Sequence variants of a minibinder against a BPL/LPL catalytic domain

The target is a BPL/LPL catalytic domain-containing protein from Chitinophagaceae.

Target sequence: MGQLQEQKAVHGQVYFALEQTAGKGQMGKQWISEPASNIMASIVLETSGLAHSDQFFLSMAMALGCRHWFAEYAGEETLVKWPNDLYWRDRKAGGILIENKWLGAEWQFAVVGIGININQKVFPDTPRKAVSLRQITGREMDLLQELRRLCNSLELRWQQLLHGRYKEIFSDYQRYLFGRDQLCRLRKNNIVFETRIKGVSITGELQTQDQVDRQFKVGEIEWL

Starting binder sequence: MRSAYIILISDSGMLILAPLPLTDEQIEFIIRELESGENEGAEYRIFVVSKETYEALRERLLS

This is the structural model for those sequences.
């Protein structure tokens, strides 16, 4: 009896919000859009137990969660293009965007936006090619089932971070880094240069080597 | 088939919000799983809600 009441209290804040808004929305007309072909999800994580320095590890963990789930279907050619793009071979399969929410110096929660191409069959003919899981596997995927599987994969990576398994997260991210040790062309401030991808720093900078060692923050460079 | 708005809550407190196209059959299946929660093997709960409820919750939690 007491344990059941305590469990209900732990979930009560979110459950109460769902009940409040559900009563208001049942009579509303739903806008019928074109059927979604892909997963477009927002993940809310309470980060009050994490350090400020864990921000880049959260980003890595979420990208790995998506990568490892996708790779169960698409195989080892599934990689993460720094900072948070999901790639299969030379094609973009999805992306991740993280917004951190602060109250003063306190990191209250993170919102992880995830967009992954699942059943989309046709993409614009652009220099940056895209791909869906359907195109890779040859079959239409059940989006509800895949959302559940993605949830399980993200939960695993979230638990790794909560338990301070930084070496595992960092090692996996480096292992599955798109273009690692390969020559590439980058642009910074309208200057194109050739360099080799070496890795990512523990604070999330892209590390490259040509005649000199370089590091770049998110938003400083473009791939060509 | 119609747009459905899914809310997932894991035992660890991870909250996942996603719109999905679902059939009436799939929606009924989700409701049955929730109602039969005594024997769930899953470590999360799934809700299907209206668009208005979904957006109101998003604003409350993410703003």
């Amino acid at each position: 009896m007491g344990q059941l009441q305590e469990q209900k209290a732990v979930h009560g804040q979110v459950y109460f919000a769902l009940e409040q808004t559900a009563g208001k929305g049942q009579m509303g007309k739903q806008w019928i859009s074109e059927p979604a072909s892909n997963i477009m999800a927002s993940i809310v994580l309470e980060t009050s137990g994490l350090a400020h320095s864990d921000q880049f590890f959260l980003s890595m963990a979420m990208a790995l969660g998506c990568r490892h789930w996708f790779a169960e279907y698409a195989g080892e050619e599934t990689l993460v293009k720094w900072p948070n793009d999901l790639y299969w071979r030379d094609r973009k399969a999805g992306g991740i965007l993280i917004e951190n929410k602060w109250l003063g110096a306190e990191w209250q929660f993170a919102v992880v936006g995830i967009g992954i191409n699942i059943n989309q069959k046709v993409f614009p003919d652009t220099p940056r090619k895209a791909v869906s899981l359907r195109q890779i596997t040859g079959r239409e995927m059940d989006l509800l089932q895949e959302l559940r599987r993605l949830c399980n994969s993200l939960e695993l990576r979230w638990q790794q971070l909560l338990h301070g398994r930084y070496k595992e997260i960092f090692s996996d991210y480096q292992r599955y880094l798109f273009g690692r040790d390969q020559l590439c062309r980058l642009r910074k401030n309208n200057i194109v240069f050739e360099t080799r991808i070496k890795g990512v720093s523990i604070t999330g900078e892209l590390q490259t080597q040509d005649q000199v060692d370089r590091q770049f923050k998110v938003g400083e460079i473009e791939w060509l | 088939m119609r747009s459905a708005y899914i809310i997932l809550i894991s035992d660890s407190g991870m909250l996942i919000l996603a719109p999905l196209p679902l059939t009436d059959e799939q929606i009924e299946f989700i409701i049955r799983e929730l109602e039969s929660g005594e024997n769930e093997g899953a470590e999360y709960r799934i809700f299907v809600v209206s668009k208005e409820t979904y957006e109101a919750l998003r604003e409350r939690l993410l703003s």

However plausible they seem, the structures and binding effects described here are computed predictions, not measurements.

The first design is Met14Arg + Leu22Thr + Arg60Val. On the binder's second strand, Met14 lies against target Ile43, Leu45, Leu154 and Trp158, and Leu22 against target Leu144; Arg60, in the second helix, has no stable partner. The combination is expected to hurt greatly. No reliable complex emerges, plausibly because arginine brings charge into a hydrophobic pocket.

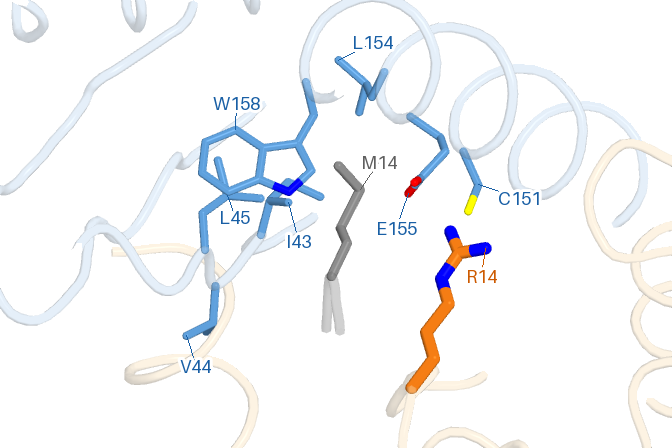
Met14Arg is overlaid on the earlier pose near target Ile43, Leu45, Leu154 and Trp158, with the old side chain gray, the new orange and target residues blue. Dashes in these pictures mark polar contacts in a single prediction; the description keeps to bonds found in a majority of the models.

Phe29Ala + Glu33Arg alters the first helix, where Phe29 makes no lasting contact and Glu33 forms a salt bridge with target Arg148. Little change is expected. Arg33 now faces a like charge and the binder shifts, which suggests that the bridge is dispensable.

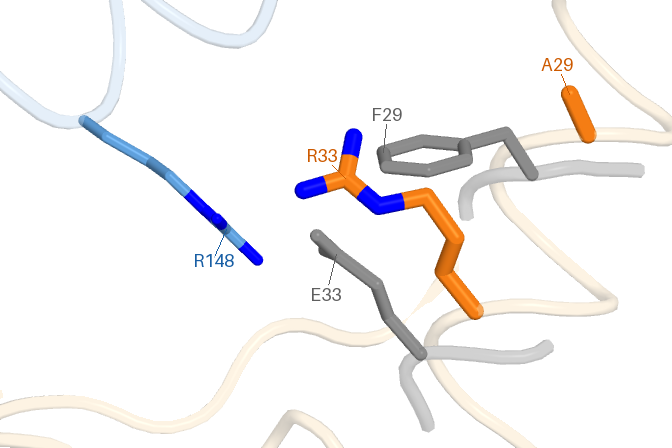
Phe29Ala + Glu33Arg is shown with target Arg148, the old binder overlaid on the new pose.

In Ser3Leu + Glu52Asn, the first-strand serine grazes target Ser33, while the second-helix glutamate has no partner. The pair is expected to help greatly and becomes the running best. Leu3 rests on target Ile32 while Asn52 stays free, so added hydrophobic contact is the likelier cause.

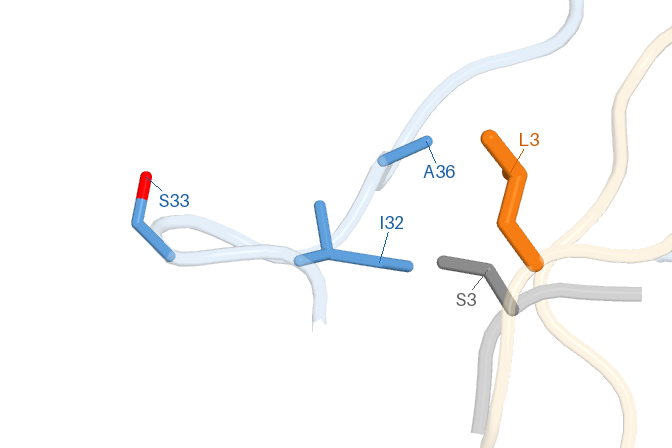
Ser3Leu is shown with target Ile32, Ser33 and Ala36.

Leu34Thr + Leu61Phe replaces a first-helix leucine outside the interface and a second-helix leucine touching target Val10. This is expected to hurt badly, and no dependable pose results. Threonine may destabilize the helix, although neither mutation is isolated.

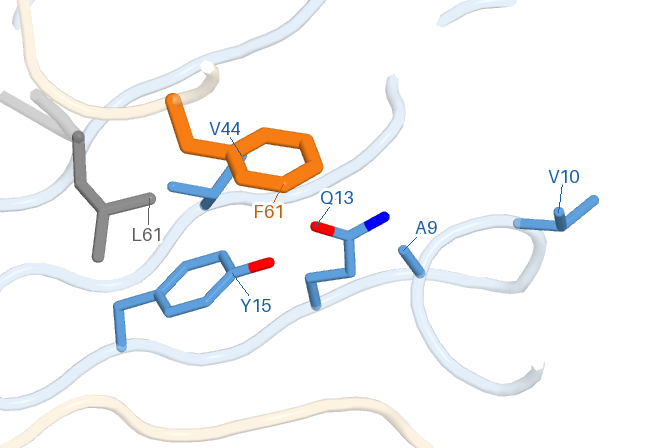
Leu61Phe is shown with target Val10, Tyr15 and Val44.

Arg2Leu + Leu8Pro + Leu20Phe changes three strand residues: Arg2 meets target Met27, Leu8 target Cys151, and Leu20 target Leu143, Leu144 and Leu147. Together they are expected to hurt severely. The binder's placement becomes uncertain, perhaps because proline disrupts the strand or phenylalanine crowds the leucine patch.

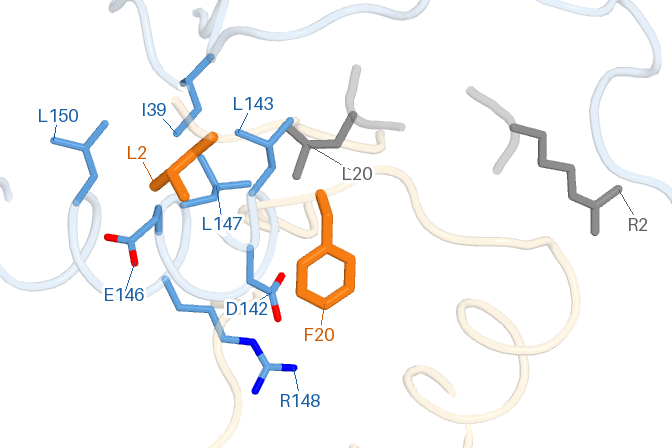
Arg2Leu + Leu20Phe is overlaid on the earlier pose with target Leu143 and Leu147.

Arg2Leu + Ile16Ser pairs the same arginine mutation with one on the second strand, where Ile16 contacts target Ile43 and Cys151. It is expected to hurt greatly. No convincing complex forms, possibly because serine is too small and polar for that surface.

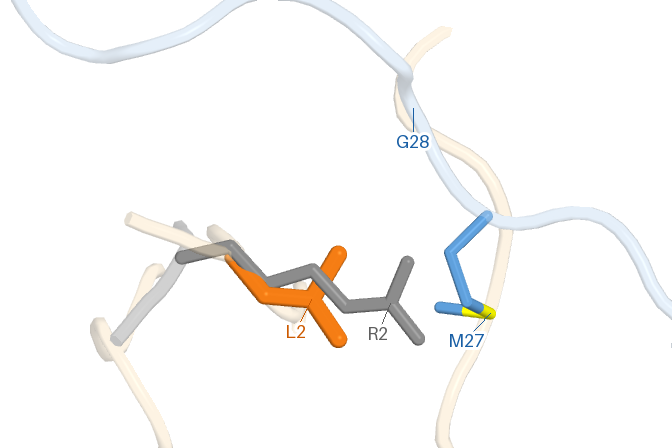
Arg2Leu is overlaid on the earlier pose beside target Met27 and Gly28.

In Leu15Val + Phe47Leu + Leu62Met, second-strand Leu15 holds target Val44 through backbone and side chain, third-strand Phe47 meets target Leu18, and second-helix Leu62 meets target Val111. The set is expected to hurt. In a shifted pose, Val15 keeps the backbone hydrogen bond and touches target Val14, but Leu47 and Met62 make little contact, which may explain the decline.

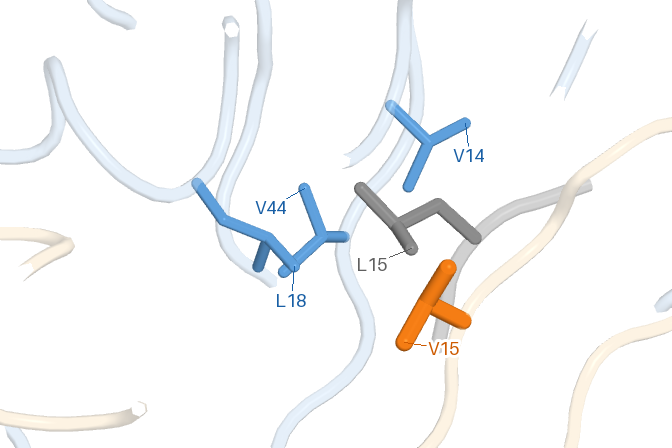
Leu15Val is shown with target Val14, Leu18 and Val44.

Ile16Leu + Phe47Leu + Lys51Arg revisits the contacts with target Ile43, Cys151 and Leu18, and replaces a second-helix lysine that brushes target Gln30. These mutations are expected to hurt considerably. Without a trustworthy pose the cause is unclear, though shape may matter as well as hydrophobicity.

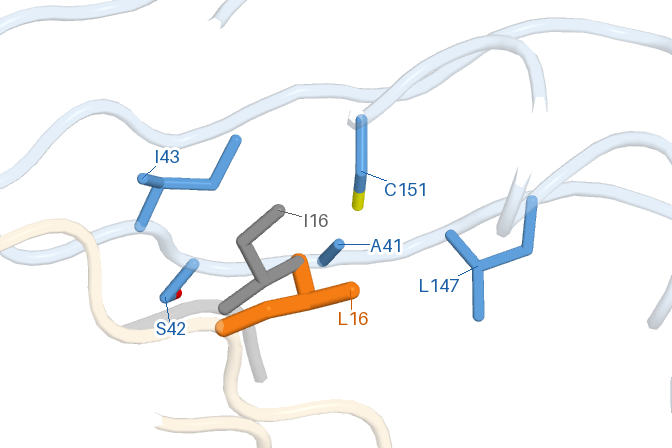
Ile16Leu is shown with target Ile43, Leu147 and Cys151.

Leu17Tyr + Glu33Gln changes a second-strand residue whose backbone bonds to target Ser42, and the partner of target Arg148. The pair is expected to hurt. Tyr17 keeps the bond and adds packing against target Ser42 and Val44, while the salt bridge disappears and the pose shifts. Since losing that bridge is tolerated earlier, suspicion falls on tyrosine.

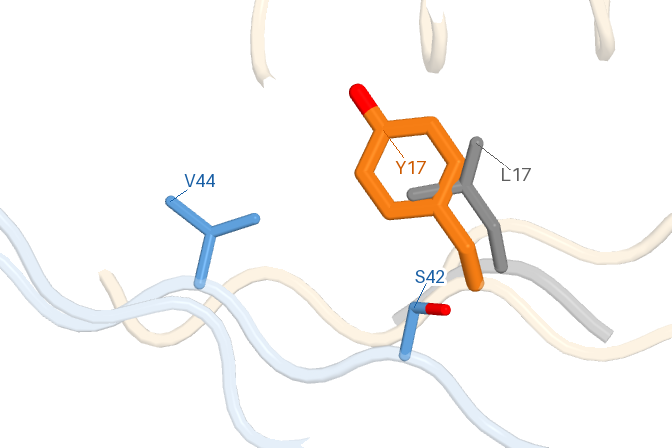
Leu17Tyr is shown with target Ser42 and Val44.

In Leu8Met + Asp11Arg + Leu61Phe, the leucines touch target Cys151 and Val10 respectively, and the loop aspartate is unengaged. Expected to help, this design becomes the running best. Met8 spans target Leu147, Arg148 and Cys151, Phe61 reaches target Val44 and Phe109, and Arg11 remains free. Broader nonpolar packing probably contributes, and Leu34Thr now looks the likelier culprit in its earlier pairing with Leu61Phe.

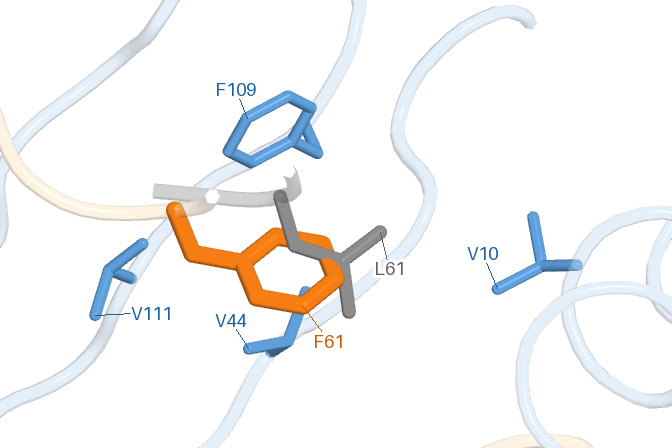
Leu61Phe is shown with target Val10, Val44 and Phe109.

Leu17Phe + Asn52Glu changes the residue paired with target Ser42 and restores glutamate at a position without contacts. It is expected to help and is carried forward. Phe17 retains the backbone bond and covers target Val44, and as the pose shifts, binder Arg58 hydrogen-bonds to target Ser42. A ring lacking tyrosine's hydroxyl may better suit this nonpolar spot.

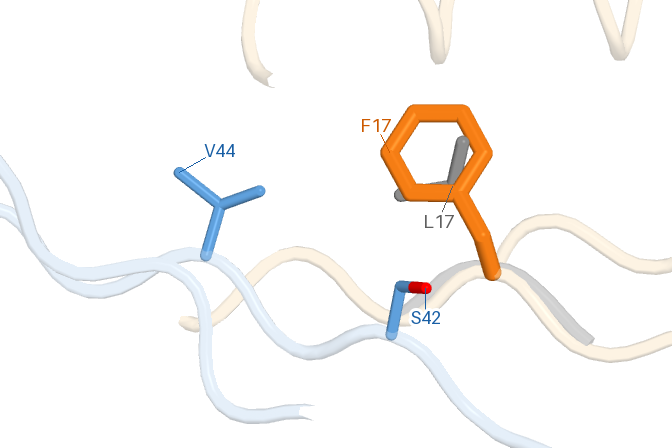
Leu17Phe is shown with target Ser42 and Val44, the old binder overlaid on the new pose.

Ser10Tyr + Leu62Gln replaces a first-strand serine skimming target Glu155 and a leucine that contacts target Val111 and bonds through its backbone to target Lys101. The expected effect is neutral. Tyr10 lies against target Cys151 and Glu155 and hydrogen-bonds to target Asn152, whereas Gln62 largely lets go, so gain and loss may cancel.

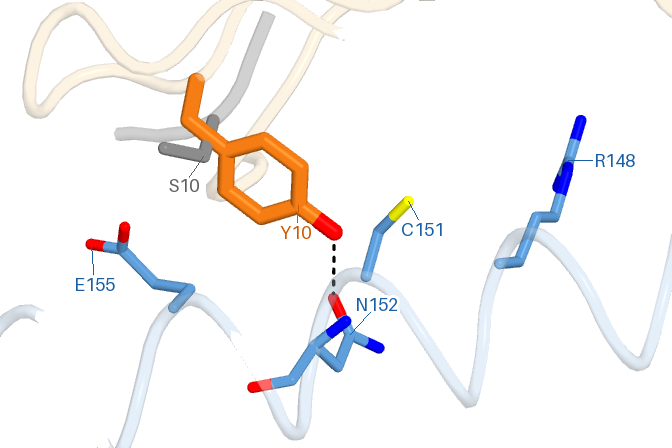
Ser10Tyr is shown with target Cys151, Asn152 and Glu155 in the new pose.

In Ile46Gln + Phe61Trp, third-strand Ile46 lightly touches target Leu144 and Arg148, and Phe61 sits on target Val44 and Phe109. The changes are expected to hurt greatly. Both new residues keep those contacts, and Trp61 adds target Val10, so local packing offers no explanation. Hydrogen bonds lost from binder Tyr44 and Arg58 may contribute.

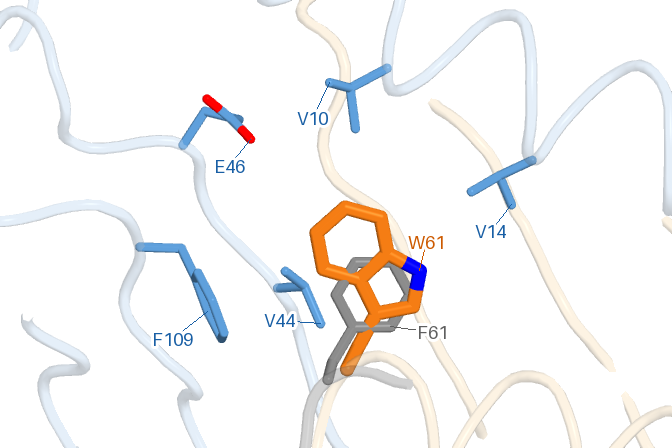
Phe61Trp is shown with target Val10, Val44 and Phe109 in the new pose.

Met1Ala + Val49Met + Phe61His alters the same phenylalanine and two loop residues that graze target Pro35 and Val14. This is expected to hurt. The binder shifts, the loop contacts remain faint, and His61 scarcely reaches target Val44 and Phe109, suggesting that a smaller, polar ring fits poorly.

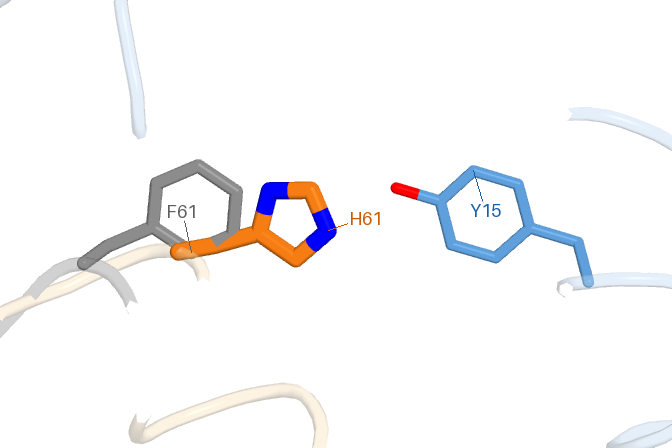
Phe61His is shown with target Tyr15 in the new pose.

Glu43Met + Phe47Leu replaces a loop glutamate near target Asn152 and a ring that now rests on target His11. The mutations are expected to hurt. Met43 stays peripheral, Leu47 only brushes target Val14, and the pose moves. Every design containing Phe47Leu fares worse, hinting that the ring's reach matters, although it is never changed alone.

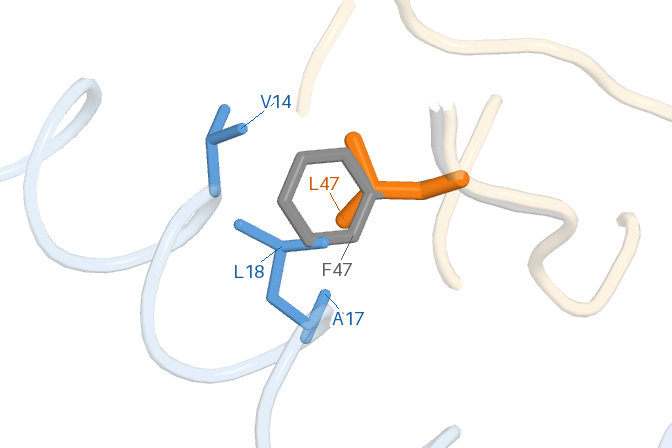
Phe47Leu is shown with target Val14, Ala17 and Leu18 in the new pose.

Phe17Thr + Phe61Tyr changes both rings that contact target Val44. It is expected to hurt severely. Thr17 keeps only the backbone bond, while Tyr61 retains its packing and hydrogen-bonds to target His11. Lost coverage at position 17, or the cost of burying a hydroxyl, may outweigh that new bond.

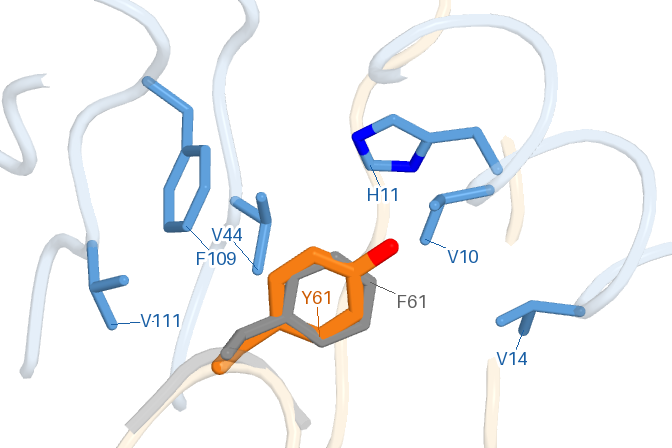
Phe61Tyr is shown with target His11, Val44 and Phe109.

The best design overall carries Ser3Leu + Leu8Met + Asp11Arg + Leu17Phe + Leu61Phe and is predicted to bind far better than the start.

Its sequence: MRLAYIIMISRSGMLIFAPLPLTDEQIEFIIRELESGENEGAEYRIFVVSKETYEALRERFLS

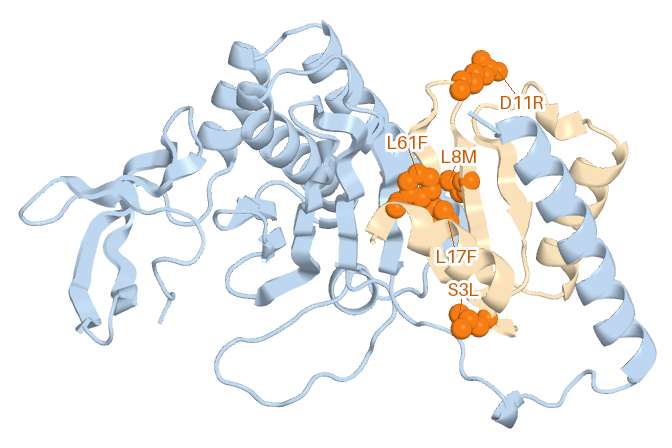
The whole complex shows the target in pale blue, the binder in pale orange and the mutated side chains as orange spheres.

The predictions favor a binder strand whose backbone pairs with target Val44 and Ser42 at positions 15 and 17. Nonpolar binder residues Met8, Met14, Ile16, Leu20 and Leu22 cover target Ile43 and the helix running from Leu143 to Trp158, where binder Ser12 and Tyr44 add hydrogen bonds. Phenylalanine is preferred at binder positions 17, 47 and 61, and leucine at 62. Leu3 accompanies the largest gain, although its contact is not among those that persist in the final complex.

The predictions disfavor charged or polar residues at binder positions 14 and 16, proline in the first strand, and other rings in place of Phe17 or Phe61, while the salt bridge from Glu33 appears optional. Because every design combines mutations, these preferences remain inferences.